Designing an antibody Fv against a universal stress protein

The target is a universal stress protein from a Betaproteobacteria bacterium.

Target sequence: MFKILLATDGSEHGKRTLEKVLELSATMSTPAQVHVLNVQEAPVVYGAAEVYLPYEKAEQLVREAGQKIADDAAAALRNAGLAPVAEVSVGDVAPAIARRARELGCDLIAMGTRGMGAVGNLVLGSAATKVIHLSDIPVMLVH

Starting Fv: VH: QVQLVESGAEVKKPGSSVKVSCKASGGTFSEMLISWVRQAPGRGLEWMGRFIVLISKANYAQNFPGRVTITADKSTSTVYMELRSLTSDDTAVYYCARALGSGFYPVWGQGTMVTVSS VL: AIRMTQSPSTLSASVGDRVTITCRASQTIDNYLAWYQQKPGKAPKLLIYDATSLESGVPSRFSGSGSGTEFTLTISSLQPDDFATYYCQQSYDQLSITFGQGTRLEIK

Predicted complex (target, then binder):
Amino acid sequence: MFKILLATDGSEHGKRTLEKVLELSATMSTPAQVHVLNVQEAPVVYGAAEVYLPYEKAEQLVREAGQKIADDAAAALRNAGLAPVAEVSVGDVAPAIARRARELGCDLIAMGTRGMGAVGNLVLGSAATKVIHLSDIPVMLVH
Amino acid sequence: QVQLVESGAEVKKPGSSVKVSCKASGGTFSEMLISWVRQAPGRGLEWMGRFIVLISKANYAQNFPGRVTITADKSTSTVYMELRSLTSDDTAVYYCARALGSGFYPVWGQGTMVTVSS
Amino acid sequence: AIRMTQSPSTLSASVGDRVTITCRASQTIDNYLAWYQQKPGKAPKLLIYDATSLESGVPSRFSGSGSGTEFTLTISSLQPDDFATYYCQQSYDQLSITFGQGTRLEIK
Repeated sequence: MFKILLATDGSEHGKRTLEKVLELSATMSTPAQVHVLNVQEAPVVYGAAEVYLPYEKAEQLVREAGQKIADDAAAALRNAGLAPVAEVSVGDVAPAIARRARELGCDLIAMGTRGMGAVGNLVLGSAATKVIHLSDIPVMLVH
Repeated sequence: QVQLVESGAEVKKPGSSVKVSCKASGGTFSEMLISWVRQAPGRGLEWMGRFIVLISKANYAQNFPGRVTITADKSTSTVYMELRSLTSDDTAVYYCARALGSGFYPVWGQGTMVTVSS
Repeated sequence: AIRMTQSPSTLSASVGDRVTITCRASQTIDNYLAWYQQKPGKAPKLLIYDATSLESGVPSRFSGSGSGTEFTLTISSLQPDDFATYYCQQSYDQLSITFGQGTRLEIK
């Protein structure tokens, strides 16, 4: 069974990536097994702010936000006849993507060329550049 | 809950075409996968093809070479199946069904009887 | 195409009986199997998906088992409402979905 790690950040690029994964899977007799991953950067909580929002609570909030992003993407794929798994992780984005794809034995990593923080012209985002460098698994970049 | 309502029964002559509609309500039409399955009187179920709305892609069963076209109209939440070059062997009830997950069909239309007679 | 063969083709049984219907695939389909019930003049109704998972609202007397090439649908205590035709369906090849030929369950 062909396994795809779909790394999504909920952006418009993430939606286009999802659609491309679905297009690829639609050519297969047995659809791709899609693992949807959102990676949230660890929150930074300074000094006095920690009194009102402890780090553990801040991490829970970003994890919940990321889980919603992953769940929404998985729901769209499920409605389209796939059986995806949704996951969130908190940490360094590109290493987390590359590591998780290797752990799962994925055949392909699918991600956008730019994330939610991207500004300006069609420039390859830092996460995508790092994933290409870190991974032995083929990477499909969607713009 | 998702519901599928098909167009009414049709009587057709050999050599003509038929176009059956399947209107979806409830749920998010733009993300649906709709398949067409037919059943000749007293016979079993035969898959004809599918349409993946999100990417506007159809796939067709090889038993209907070049005879089936499946399309969708997002503005009316409707999927259409057209079967061309009809023969009496095409007399059947035509169902649309919504696929989920690993490709099972929890929701079906009521069926459209198509009778092909000279 | 993956050929699905059901047995028996017709089954006569009485209310309260335990009945078993089998479905055999021409190749492994893992757990990509669904069971449907169909009554005359009605669309098929999903009973079981993924070989063993009971669809919401389906009575618990229905159960599915098997994997790979051989699957069974079991009705533990047959009720009057259960007299119908039953179909298995593979979705391992989603570009060529196929159904079994059907098993007609009749009252004895």

The site spans two helical stretches, around L18 to T27 and A75 to A80, and the loops after them, M28 to P31 and G81 to A83. Binder residues carry VH or VL, numbered sequentially along each chain; unlabelled residues are the target's. All structures and binding outcomes here are computed, and none is measured. Each step is compared with the working design, the best so far.

Step 1. What do VH E31->Y, VH R98->E and VL Y32->W do together? VH E31 packs against A76 and N79, both VH residues hydrogen-bond to N79, and VL Y32 touches M1. Prediction: The set is expected to reduce affinity sharply and is dropped. The model cannot place the variant reliably. Changing both partners of N79 may be costly, but no replacement is tested alone.

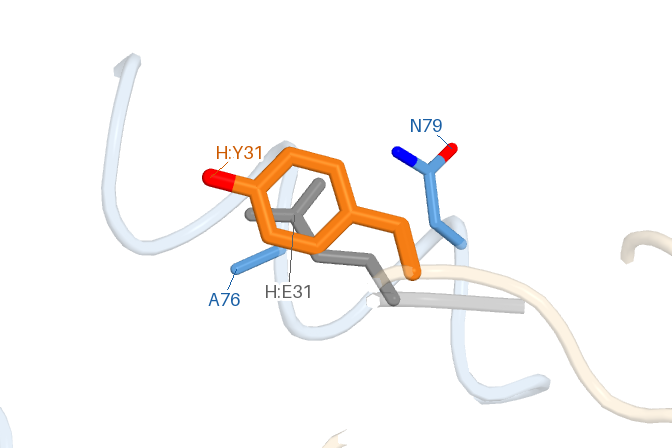
VH E31->Y beside A76 and N79, with old side chains gray, new ones orange and target residues blue. These views use one predicted model apiece and draw its polar contacts as dashes; the text goes by what most predictions agree on, which may be fewer bonds.

Step 2. How do VH E31->Q and VL Q94->R fare? VH E31 meets A76, N79 and the A80 backbone; VL Q94, in CDR-L3, touches P31 and pairs backbones with S29. Prediction: They are predicted to improve binding, and both enter the working design. VH Q31 keeps the A76 and N79 contacts, though not the A80 bond here. VL R94 adds a hydrogen bond to the G81 backbone. Arginine's reach may help by bridging the two loops, although the replacements share the credit.

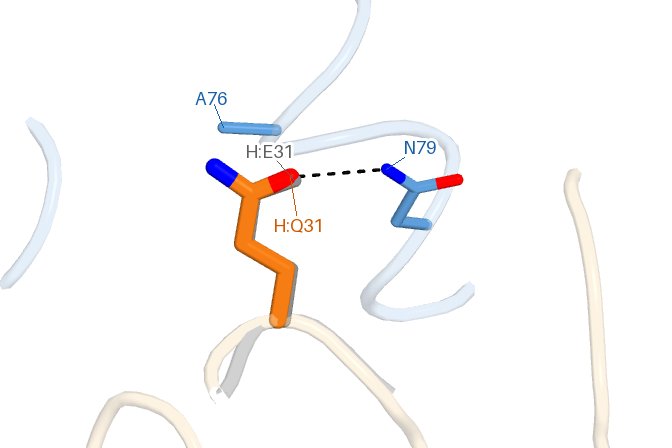
VH E31->Q with A76 and N79.

Step 3. What follows from VH L33->R and VH L54->F? The first leucine rests on A80, the second on E19 and L22. Prediction: The variant is far less likely to bind, by the model, and is set aside. No dependable pose emerges. A charge beside A80's methyl group or a rigid ring against the helix could each be responsible.

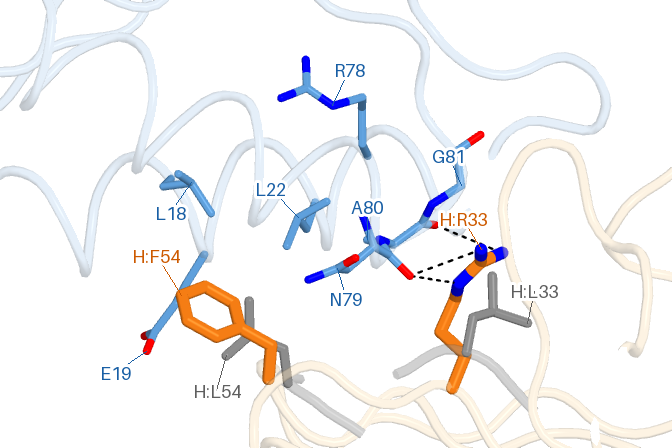
VH L33->R and VH L54->F near E19, L22 and A80.

Step 4. What about VH K57->R, VH L100->I and VL D93->N? VH K57 lies against A26, VH L100 grazes R78, N79 and G81, and VL D93 brushes S29. Prediction: This trio is expected to enhance affinity and is carried forward. VH I100 settles against R78 and VL N93 against S29, while VH R57 only skims E23, A26 and T27. Closer packing, or added positive charge near an acidic helix, may contribute.

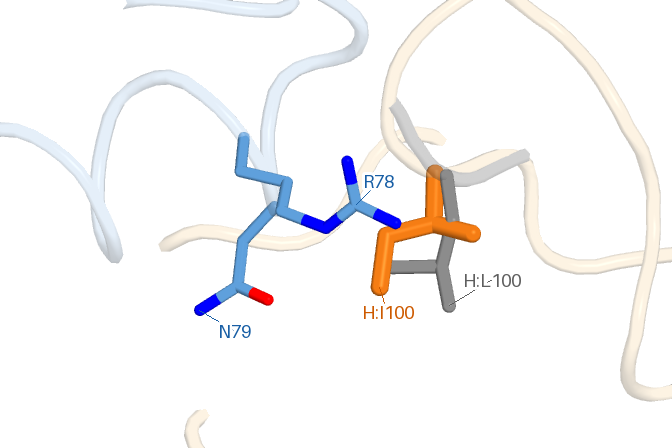
VH L100->I with R78 and N79.

Step 5. How does the complex respond to VH L33->Q and VL R94->P? VH L33 covers A80; VL R94 touches P31 and hydrogen-bonds to the S29 and G81 backbones. Prediction: The pair is predicted to destabilize the complex severely and is discarded. Its pose is uncertain. Proline has neither a backbone NH nor arginine's reach, and glutamine makes a nonpolar contact polar, so either could matter.

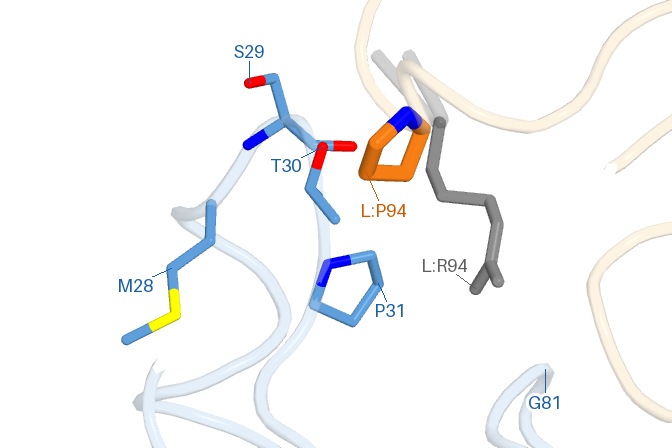
VL R94->P overlaid on the earlier design's pose, with S29, P31 and G81.

Step 6. What does VH I55->N do alone? This CDR-H2 isoleucine packs against E19, L22 and E23. Prediction: The variant is predicted to bind much worse, so isoleucine stays. There is no trustworthy pose. Asparagine is similar in size but polar, suggesting that L22 and the carbon stems of the glutamates need a nonpolar partner.

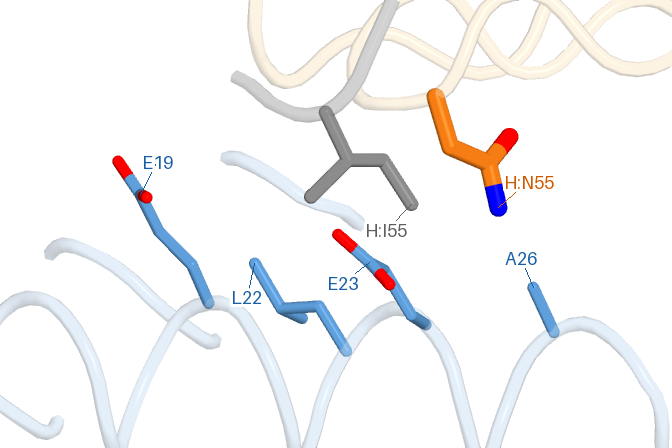
VH I55->N with E19, L22, E23 and A26.

Step 7. Where do VH L54->I and VH F104->H lead? VH L54 contacts E19 and L22, while VH F104 just brushes R78. Prediction: Together they are predicted to impair binding, and neither is kept. VH I54 retains L22 but trades E19 for A76, and VH H104 has no lasting target contact. Earlier branching may fit the helix less well, or the phenylalanine may support its own loop.

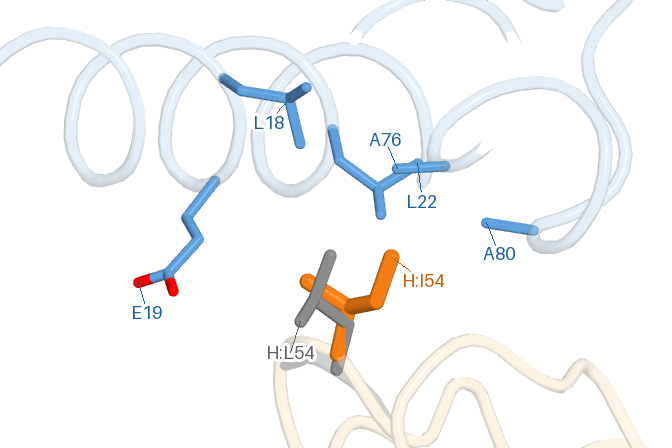
VH L54->I with E19, L22 and A76.

Step 8. What happens with VH Q31->E and VH L33->A? In the working design, VH Q31 engages A76, N79 and the A80 backbone, and VH L33 packs against A80. Prediction: Affinity is expected to fall, so both are left behind. The same contacts persist and VL Y32 gains M1, which does not explain the decline. Alanine's smaller surface or the restored negative charge might.

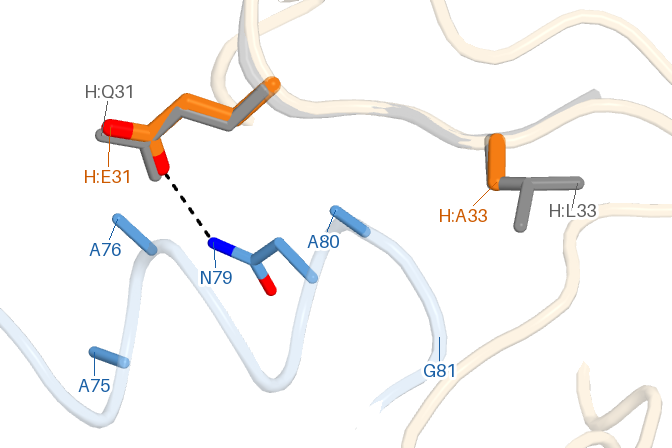
VH Q31->E and VH L33->A with A76, N79 and A80.

Step 9. What comes of VH L33->I, VH R50->K and VL L95->Q? VH L33 touches A80, VH R50 hydrogen-bonds to the A26 backbone, and VL L95 lies against M28 and S29. Prediction: By the model, this variant is much less likely to bind, and it is dropped. Its placement is unresolved. Lysine may miss arginine's bond, glutamine may suit M28 poorly, and isoleucine reshapes the A80 contact; these effects cannot be separated.

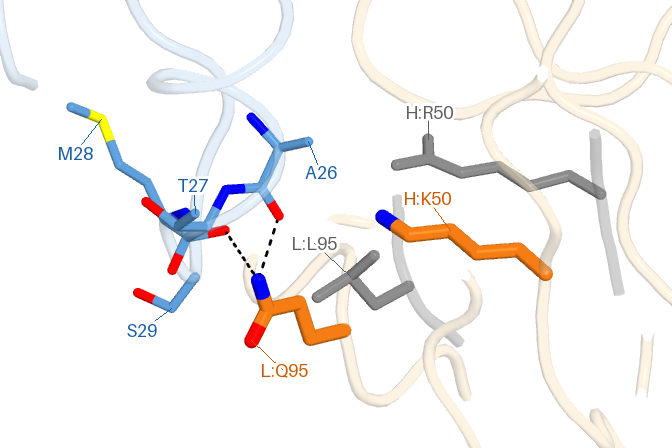
VL L95->Q and VH R50->K with A26, M28 and S29.

Step 10. How do VH L54->P and VH S102->L compare with the working design? VH L54 meets E19 and L22; VH S102 lightly touches L82 and A83. Prediction: The variant is predicted to bind worse and is not adopted. VH L102 packs against A83 and VL Y32 against M1 and P31, but VH P54 keeps only L22. Backbone bonds from VH Q31 to A80 and VL Y92 to T30 disappear. These losses may outweigh the added packing.

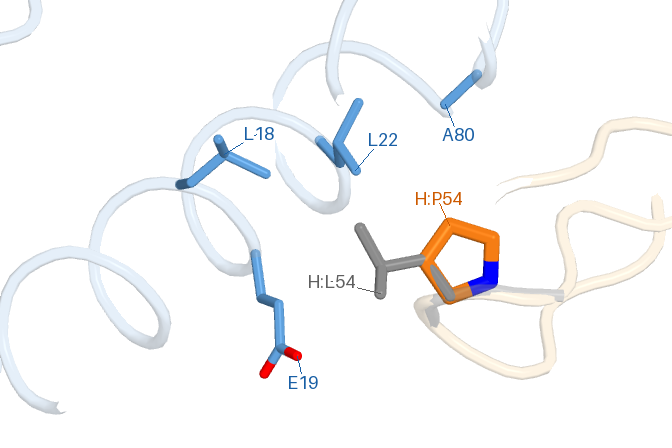
VH L54->P with E19 and L22.

Step 11. What is the effect of VH G103->L? This CDR-H3 glycine has no steady contact with the target. Prediction: The replacement is predicted to stabilize the complex and joins the working design. VH L103 packs against G81, whose lack of a side chain leaves the backbone accessible. VL Y32 and VL Y92 now meet P31, and VL R94 meets T30, although VL Y92 loses its T30 hydrogen bond. Leucine probably fills empty space and helps the light chain settle.

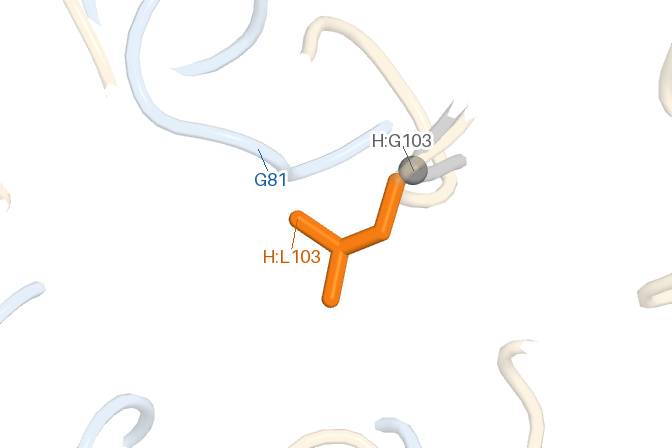
VH G103->L with G81.

Step 12. What does VH I55->F change? The isoleucine sits against E19, L22 and E23. Prediction: It is predicted to impair binding greatly and is rejected. VH F55 keeps L22 and E23 but loses E19. Farther away, VH Q31 stops packing against A76 and N79, and VH L33 leaves A80. The ring likely shifts the heavy chain off the second helix, so nonpolar character alone seems insufficient.

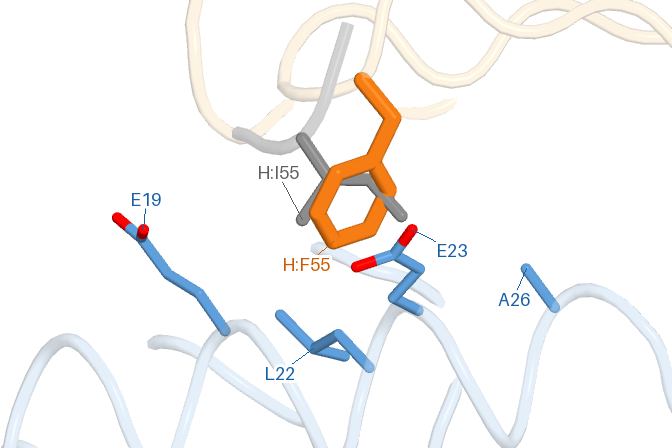
VH I55->F with E19, L22, E23 and A26.

Step 13. What results from VH L103->I and VL R94->W? VH L103 touches G81; VL R94 packs against T30 and P31 and bonds to the S29 and G81 backbones. Prediction: The pair is expected to reduce affinity, and the working design stands. VH I103 still meets G81. VL W94 keeps both bonds and P31, leaves T30, and spreads over S25, A26, G81 and L82. However, VH R50 loses its A26 bond and both VL tyrosines leave P31, perhaps because tryptophan crowds its neighbours.

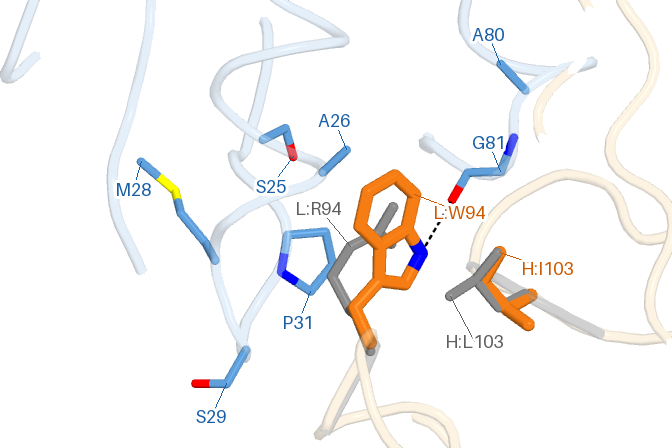
VL R94->W and VH L103->I with S25, A26, S29, P31 and G81.

Step 14. How does VH I55->V fare? The isoleucine again starts against E19, L22 and E23. Prediction: Binding is predicted to stay about the same, and isoleucine is retained. Valine preserves all these contacts. Alongside the asparagine and phenylalanine results, this suggests a preference for a compact, branched, nonpolar side chain.

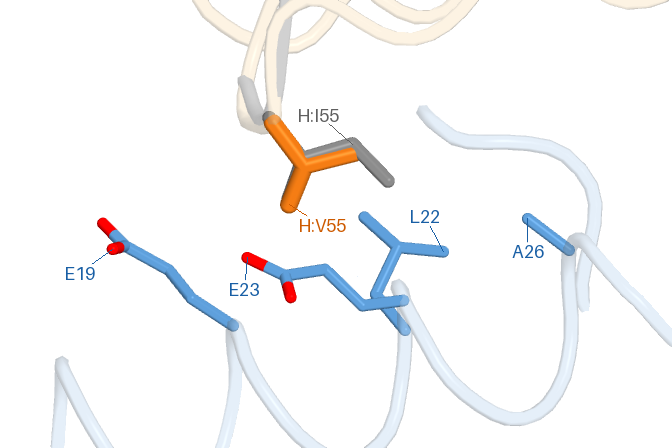
VH I55->V with E19, L22, E23 and A26.

Step 15. What do VH I55->N, VH R98->M and VH S102->W do together? VH I55 contacts E19, L22 and E23, VH R98 hydrogen-bonds to N79, and VH S102 grazes A83. Prediction: They are predicted to destabilize the complex strongly and are dropped. No reliable pose is found. The asparagine alone gave a similar result in step 6, so little can be inferred about the other two.

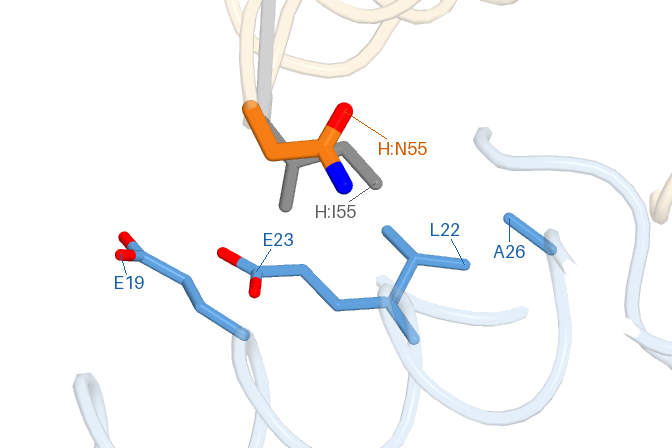
VH I55->N overlaid on the earlier design's pose, with E19, L22 and E23.

The best design overall comes from step 11 and carries VH E31->Q, VH K57->R, VH L100->I, VH G103->L, VL D93->N and VL Q94->R. It is predicted to bind far better than the starting Fv, with a confidently modelled interface.

Final Fv: VH: QVQLVESGAEVKKPGSSVKVSCKASGGTFSQMLISWVRQAPGRGLEWMGRFIVLISRANYAQNFPGRVTITADKSTSTVYMELRSLTSDDTAVYYCARAIGSLFYPVWGQGTMVTVSS VL: AIRMTQSPSTLSASVGDRVTITCRASQTIDNYLAWYQQKPGKAPKLLIYDATSLESGVPSRFSGSGSGTEFTLTISSLQPDDFATYYCQQSYNRLSITFGQGTRLEIK

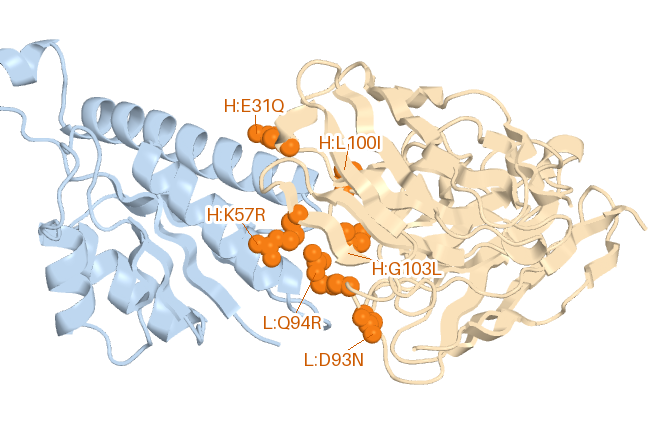
The final complex, target pale blue and binder pale orange, with changed side chains as orange spheres.

What does this target want? The predictions favor aliphatic packing around L22 from VH I52, VH L54 and VH I55, with valine tolerated at VH 55. They also favor leucine at VH 103 over G81. These preferences at VH 55 and VH 103 have the clearest support, from single replacements.

The favored design also keeps leucines at VH 33 against A80 and VL 95 against M28, and tyrosines at VL 32 and VL 92 against P31. Its hydrogen bonds run from VH Q31 and VH R98 to N79, from VH R50 to the A26 backbone, from VL R94 to the S29 and G81 backbones, and from the VH G101 backbone to R78 and L82.

The predictions argue against asparagine or phenylalanine at VH 55. Less certainly, since they were tested only in combinations, they discourage replacing VH L33, VH L54 or VH R98, or putting proline or tryptophan at VL 94. Overall they favor filling gaps while preserving the contacts on both helices.